# Fitting a minibinder to the endonuclease VapC

A protein surface that mixes nonpolar and charged groups poses a double problem: a binder must cover the greasy side chains without stripping the polar ones of their partners. The site considered here, on the tRNA(fMet)-specific endonuclease VapC from Cyanophyceae, presented leucine, proline and tyrosine among polar and charged neighbours.

Target sequence: MRGDLTRLLCIDTSVWIPYLVPEVYQLQARTLLTEALSLNLRLVSPAFAWAEVGSVLRKKTRLGVITTEEAQGFFEDFCELPIDYIEEEVIRTRTWEIAEQYGLSTLYDAAFLACAEITSAEFWTADAALVRQLTPRPVYLREIGEMNVVI

Starting minibinder, 92 residues: QRRRRQFRLFALLRHLLFRPGRRDKARIREFIEAARRVPDGSEDEVRAVVDRIARAIRREDGVVPNLASVEPPEDFDLAEQLAQVERDLARI

Backbone model:
């Protein structure tokens, strides 16, 4: 697979968070995203994703997991990343269809799926519950818990 | 080959540029300058610069990205990519 086509990655917030903050799957998230960033792979995302990442970081501050200063630093790190935020009208229409197809209760996950589908990107998530809901599994779906971390 | 080592050099510089946490911008600039001399250098000179950057990464992060099996894009040009790394460093 690697080297045949330009790879595009659509990275779920559940993967960005362990990339930034020490928690479960940090090794896998760091392995994936260090490689992607080092190789200058194109990162695509729905336009709201920065706000979603920021909101999770603020929640971790309220729970005492990280300090306010740490959360601000992680958010600044995230905002410096070379992410291509996709704002196409077709994503909105496709988001609604995907949510209906899989019975998703909100549009946020469906928007990531639509973004990946429209751009022909891999969609990476750490959310096992989401993966279970996506039946039949989209061919572009990647679950970070299934990674081999040894190359 | 030399081309794969040059690509690894570029990839390690991007790691230093975008990794989470504080950046030593002056040190990254020094690595960029050393890398600019590599297109005309021997394979030993390329390897020395790669090893220098990898040691810095290992000291700070404990692990170095393993990119040994990755083929460079067909249009990879180290000089062009170093110019882009320098522009990105100035931006952040």
């Amino acid at each position: 697979m690697r080297g045949d086509l330009t790879r595009l990655l659509c990275i779920d917030t559940s993967v960005w968070i362990p990339y930034l903050v020490p928690e479960v799957y940090q090794l896998q998230a760091r392995t994936l995203l260090t490689e992607a960033l080092s190789l200058n792979l194109r990162l695509v995302s729905p336009a709201f994703a920065w706000a979603e990442v920021g909101s999770v970081l603020r929640k971790k501050t309220r729970l005492g997991v990280i300090t306010t200063e740490e959360a601000q630093g992680f958010f600044e790190d995230f905002c410096e990343l070379p992410i291509d935020y996709i704002e196409e009208e077709v994503i909105r229409t496709r988001t609604w269809e995907i949510a209906e197809q899989y019975g998703l209760s909100t549009l946020y996950d469906a928007a990531f799926l639509a973004c990946a589908e429209i751009t022909s990107a891999e969609f990476w998530t750490a959310d096992a519950a989401l993966v279970r809901q996506l039946t039949p599994r989209p061919v572009y779906l990647r679950e970070i818990g299934e990674m081999n971390v040894v190359i | 080959q030399r081309r794969r080592r040059q690509f690894r050099l570029f990839a390690l510089l991007r790691h230093l540029l975008f990794r989470p946490g504080r950046r030593d911008k002056a040190r990254i600039r020094e690595f960029i300058e050393a890398a600019r001399r590599v297109p005309d250098g021997s394979e030993d000179e390329v390897r020395a610069v790669v090893d220098r950057i990898a040691r810095a990464i290992r000291r700070e992060d404990g692990v170095v990205p393993n990119l040994a099996s990755v083929e460079p894009p067909e249009d990879f040009d180290l000089a062009e990519q170093l110019a882009q790394v320098e522009r990105d460093l100035a931006r952040i």

The binder initially met the target through its first helix and several loop residues. Each round mutated the incumbent, the best design so far, and was judged against it. All structures and outcomes were computed from models of the interface, not measured.

## Round 1: G21R and R23Y

With G21R and R23Y, the binder was predicted to bind far less readily. In the loop after helix 1, Gly21 had made a backbone hydrogen bond to the target's Asp77, while Arg23 had grazed the target's Asp77 and Glu80. The variant could not be placed reliably. The loop may have needed glycine's flexibility, a positive charge at position 23, or both.

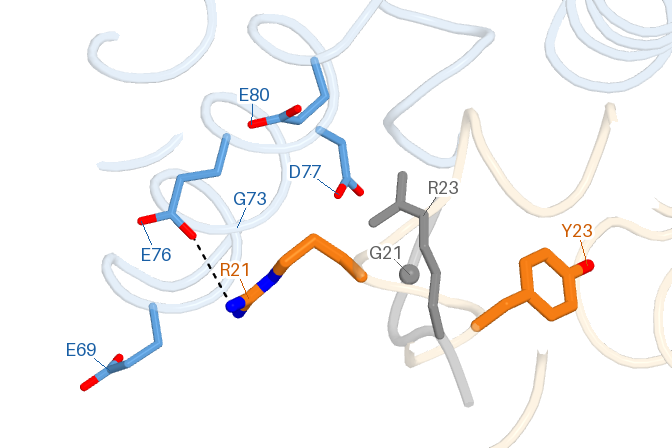
G21R and R23Y near the target's Glu76, Asp77 and Glu80, with old side chains gray, new ones orange and target residues blue. Dashes in these pictures mark polar contacts in a single prediction; the text counts only contacts that most of the models share.

## Round 2: R59A

Compared with the incumbent, R59A was predicted to enhance affinity, and it was carried forward. Neither arginine nor alanine at this helix 3 position kept contact with the target. Elsewhere, the binder's Arg23 gained a salt bridge to the target's Asp77, so the benefit was probably indirect.

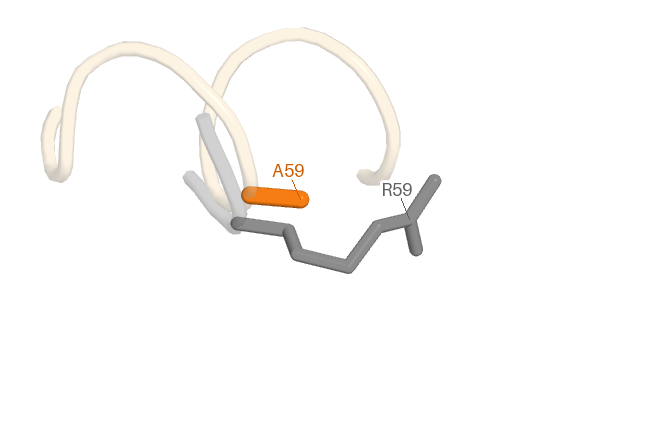
R59A, with no target residue close enough to be drawn.

## Round 3: R14V and P20L

When the binder carried R14V and P20L, its predicted affinity fell sharply. Arg14, in helix 1, had lain against the target's Ser38 and Asn40, hydrogen-bonding to Asn40 and the backbone of Leu37. The loop residue Pro20 had rested on the target's Tyr19. No dependable binding mode remained, perhaps because valine lacks arginine's reach and leucine lacks proline's rigidity.

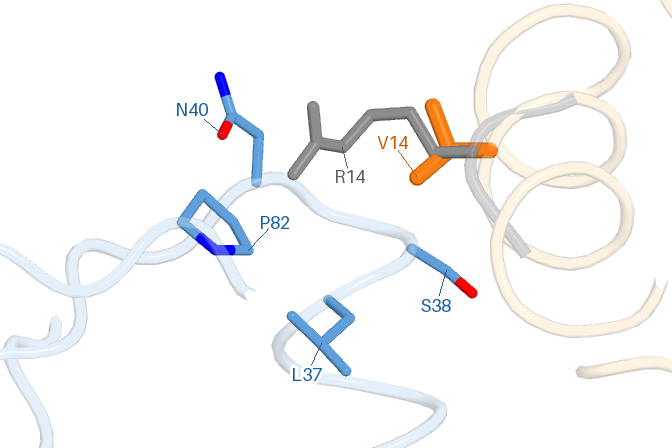
R14V, laid onto the earlier design's pose, beside the target's Leu37, Ser38 and Asn40.

## Round 4: H15F and P72I

Given H15F and P72I, the modelled binder bound much less readily. In helix 1, His15 had touched the target's Thr34, and phenylalanine reached Leu37 and Ser38 as well. The binder's loop position 72 lost its faint contact with the target's Met1 and Leu5. The binder also shifted, and its Arg91 and Ile92 let go of the target's Glu80, which may have outweighed any local gain.

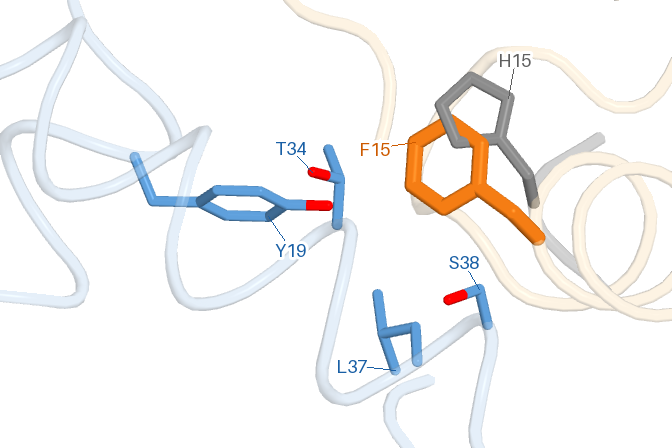
H15F among the target's Tyr19, Thr34, Leu37 and Ser38.

## Round 5: E43D and I92L

E43D with I92L was predicted to reduce affinity greatly. Glu43, in helix 3, had made no lasting target contact, whereas the binder's terminal Ile92 had leaned on the target's Glu80. Although both mutations were conservative, the complex became uncertain. Isoleucine's branching may have mattered, but aspartate could also have weakened helix 3.

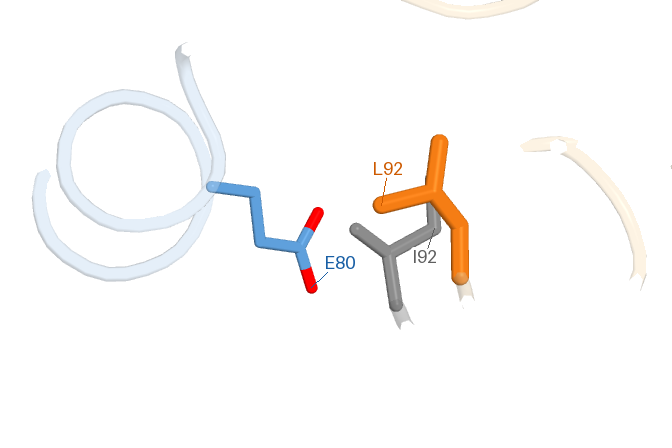
I92L next to the target's Glu80.

## Round 6: R14N

Once the binder carried R14N, its computed affinity dropped steeply, and it had no well-defined place on the target. This mutation isolated Arg14 of helix 1. Asparagine can donate hydrogen bonds, but it is uncharged and was probably too short to replace arginine along the target's Leu37, Ser38 and Asn40.

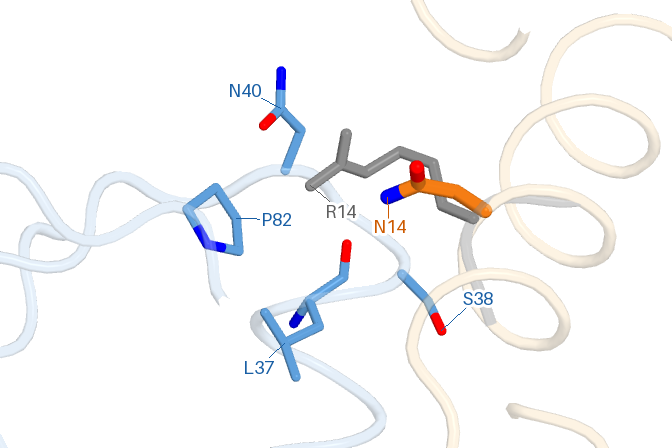
R14N, superimposed on the earlier design's pose, near the target's Leu37, Ser38 and Asn40.

## Round 7: A11G and F18W

Bearing A11G and F18W, the binder was expected to bind far less readily. In the incumbent's helix 1, Ala11 had met the target's Ser38, and Phe18 had covered the target's nonpolar Leu81 and Pro82. No convincing complex emerged. Glycine may have loosened the helix, or tryptophan may have been too bulky.

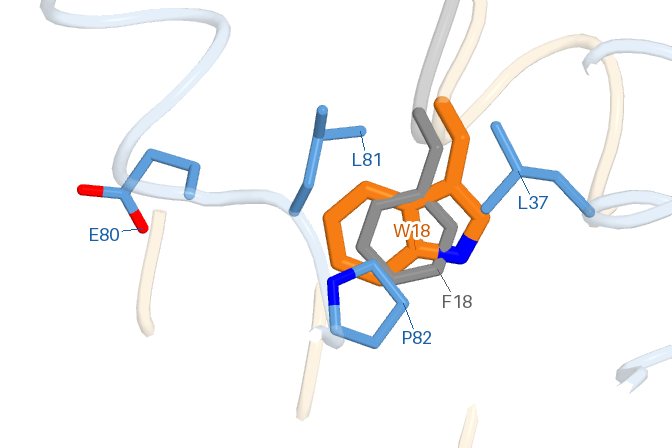
F18W with the target's Leu37, Glu80, Leu81 and Pro82.

## Round 8: F18L

Relative to the incumbent, F18L alone was predicted to reduce affinity severely. Without the helix 1 ring against the target's Leu81 and Pro82, the binder's position was unresolved. Since leucine is also nonpolar, the patch appeared to require phenylalanine's size or flat face as well.

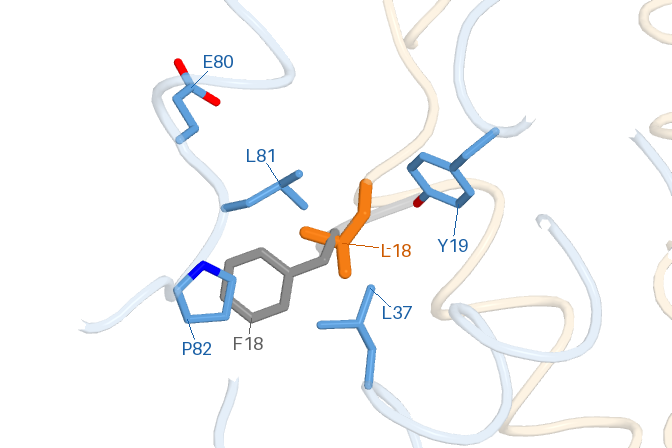
F18L near the target's Tyr19, Leu37, Leu81 and Pro82.

## Round 9: P20V and E71W

With P20V and E71W in the binder's loops, predicted affinity fell a long way. Pro20 had sat against the target's Tyr19, while Glu71 had only brushed the target's Met1 and Leu5. The new contacts could not be assigned. As in round 3, losing proline's fit against an aromatic ring was a plausible cause, though neither round isolated it.

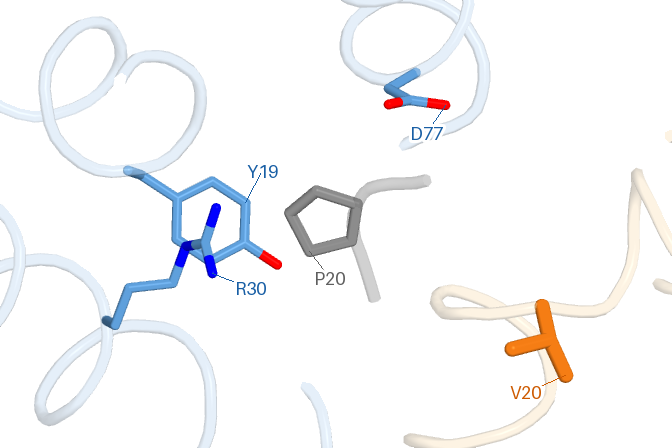
P20V, laid onto the earlier design's pose, with the target's Tyr19, Arg30 and Asp77.

## Round 10: A11T and P72W

After A11T and P72W, the modelled binder bound far less readily and found no reliable orientation. Threonine, branched and less suited to helices, may have crowded the spot where helix 1 met the target's Ser38. Alternatively, tryptophan may have disturbed the loop where Pro72 had skimmed the target's Met1 and Leu5.

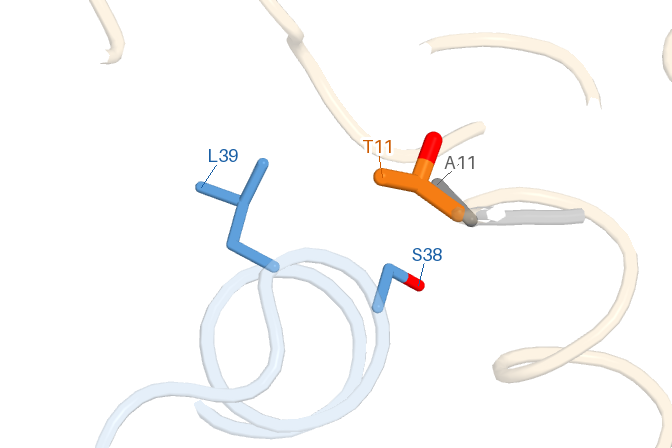
A11T beside the target's Ser38 and Leu39.

## Round 11: F7Y and I92L

F7Y with I92L was predicted to lower affinity greatly. Phe7, in helix 1, had nestled against the target's Leu5 and Leu39, but the variant gave no trustworthy arrangement. A hydroxyl could be costly to bury between leucines, although the altered terminal residue, formerly against the target's Glu80, could equally have been responsible.

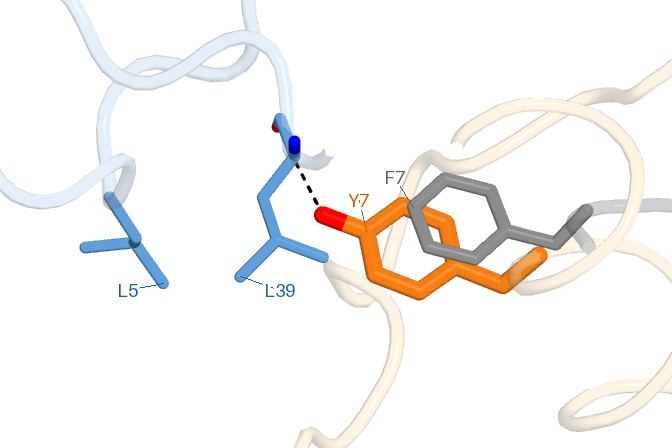
F7Y with the target's Leu5 and Leu39.

## Round 12: A11Q and G21K

When the binder took on A11Q and G21K, its expected affinity plunged, and its placement became uncertain. Long side chains replaced small residues where helix 1 had touched the target's Ser38 and the following loop had hydrogen-bonded to its Asp77. Lysine might seem suited to aspartate, but a close backbone approach may have mattered more than charge.

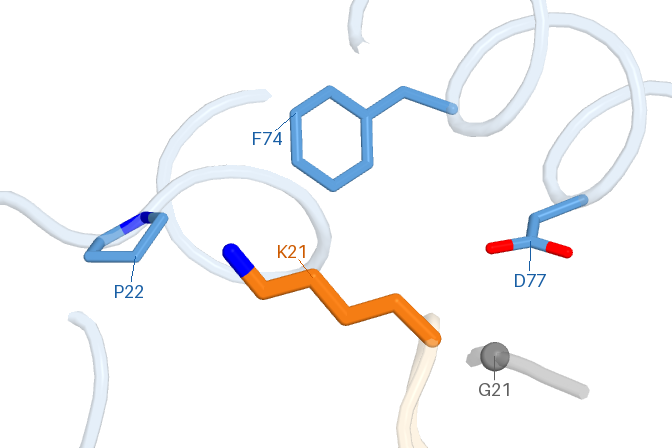
G21K near the target's Pro22, Phe74 and Asp77.

## Round 13: F18Y and V70L

Carrying F18Y and V70L, the binder was predicted to bind much less readily. Tyr18, in helix 1, kept the target's Leu81 and Pro82 and added Leu37. The binder's loop position 70 kept the target's Leu39 but traded Leu5 for Glu35. The binder moved, separating its Ala11, Leu67 and Pro73 from the target's Ser38, Leu39 and Leu5, respectively. Either larger side chain may have displaced it.

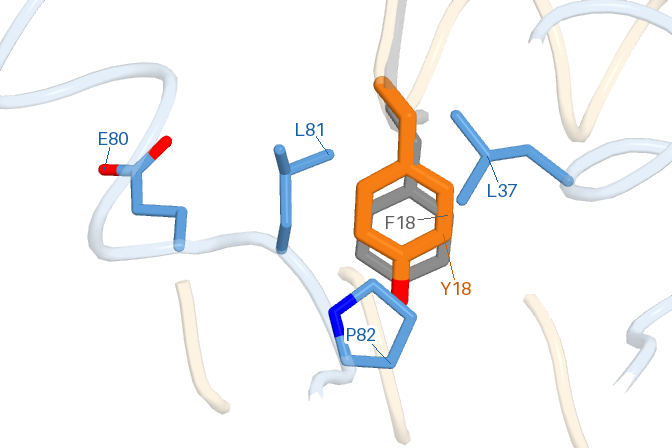
F18Y among the target's Leu37, Glu80, Leu81 and Pro82.

## Round 14: R8H and I53V

Against the incumbent, R8H with I53V was predicted to enhance affinity, and both mutations joined R59A. Neither position 8 in helix 1 nor position 53 in helix 3 held a steady target contact, before or after. The salt bridge from the binder's Arg23 to the target's Asp77 was lost, so the contacts did not explain the gain.

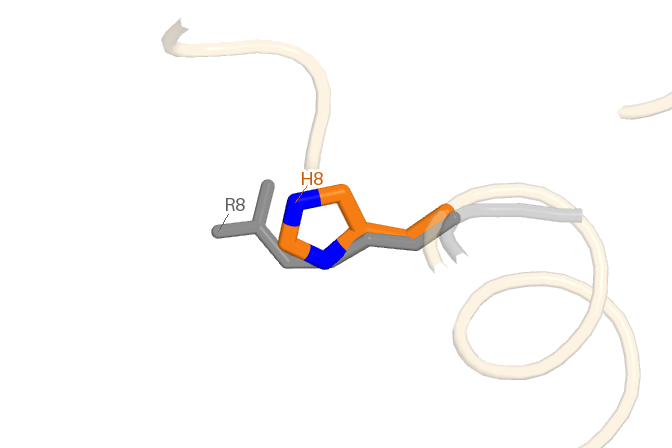
R8H, with no target residue near enough to appear.

## Round 15: R14A and I92L

With R14A and I92L in place, computed affinity fell drastically, and no clear binding mode survived. Alanine removed the helix 1 side chain that had hydrogen-bonded to the target's Leu37 and Asn40. That agreed with round 6, although the terminal mutation beside the target's Glu80 again clouded the attribution.

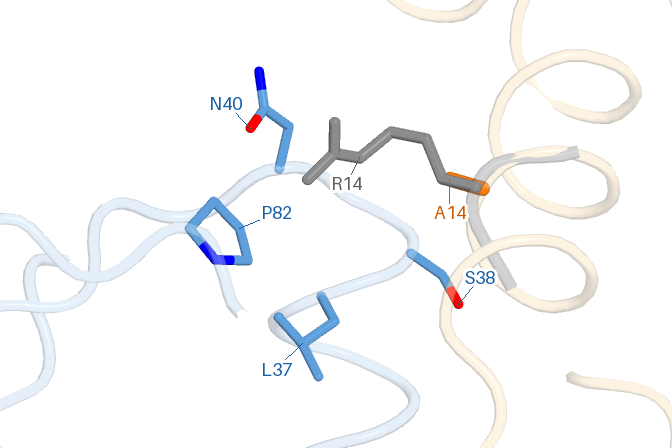
R14A, overlaid on the earlier design's pose, near the target's Leu37, Ser38 and Asn40.

## Round 16: F7R and I92L

Given F7R and I92L, the binder was expected to bind far less readily and could not be positioned with confidence. A charged group in helix 1 was probably a poor substitute for the ring against the target's Leu5 and Leu39. Its effect could not be separated from that of replacing the binder's Ile92.

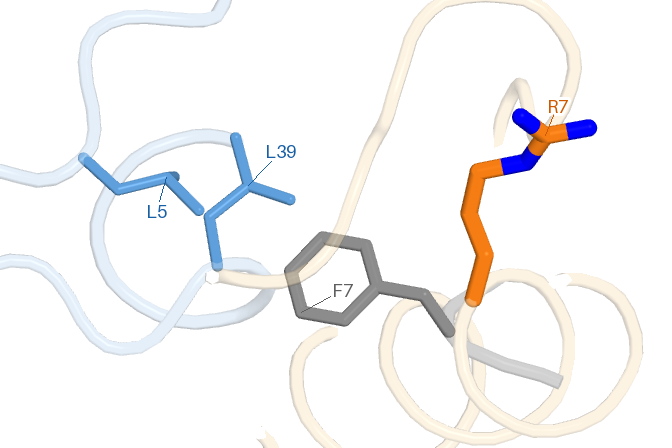
F7R beside the target's Leu5 and Leu39.

## Round 17: F10Q and S69D

F10Q with S69D was predicted to enhance affinity, and both were kept. In helix 1, Phe10 had lain on the target's Asn40, whereas glutamine only grazed Ser38. The binder's loop position 69 had no stable target contact in either form. Its Leu67 gained contact with the target's Ser38, while its Arg14 lost the hydrogen bond to the target's Leu37 backbone. Glutamine may have suited this polar edge, but neither mutation was tested alone.

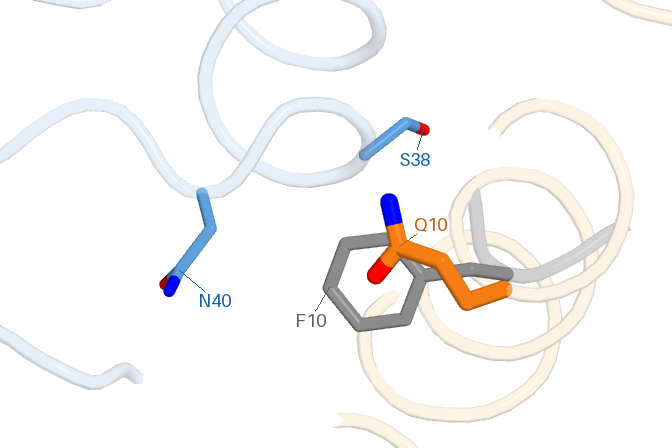
F10Q near the target's Ser38 and Asn40.

## The resulting design

The best design combined R8H, F10Q, I53V, R59A and S69D. It was predicted to bind far better than the start, with a confidently modelled interface.

Final sequence: QRRRRQFHLQALLRHLLFRPGRRDKARIREFIEAARRVPDGSEDEVRAVVDRVARAIRAEDGVVPNLADVEPPEDFDLAEQLAQVERDLARI

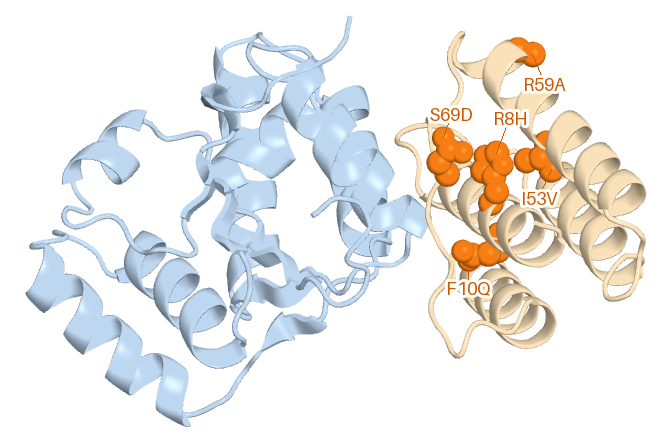
The final complex, with the target pale blue, the binder pale orange and side chains that differ from the start as orange spheres.

## What this target wants from a binder

The predictions favored a helix presenting phenylalanines to the target's nonpolar patches: Phe7 to the target's Leu5 and Leu39, and Phe18 to its Leu37, Leu81 and Pro82. Between them, the binder's small Ala11 met the target's Ser38, and its long Arg14 spanned the target's Ser38 and Asn40. The evidence was firmest for Arg14 and Phe18, each of which was mutated alone.

In the following loop, the models favored rigid Pro20 against the target's Tyr19 and flexible Gly21 beside its Asp77. The binder's positive Arg23 formed salt bridges to the target's Asp77 and Glu80 in the final complex. Its nonpolar Pro65, Leu67, Val70 and Pro73 covered the surface around the target's Thr34, Leu39 and Leu5, while its Arg91 and Ile92 held the target's Glu80.

The predictions argued against shortening the binder's Arg14 or replacing Phe18 and, less directly, against polar groups at position 7, larger residues at 11, 15, 21 or 70, loss of Pro20, and leucine at 92. They favored preserving this core and varying positions at its edge or away from the target.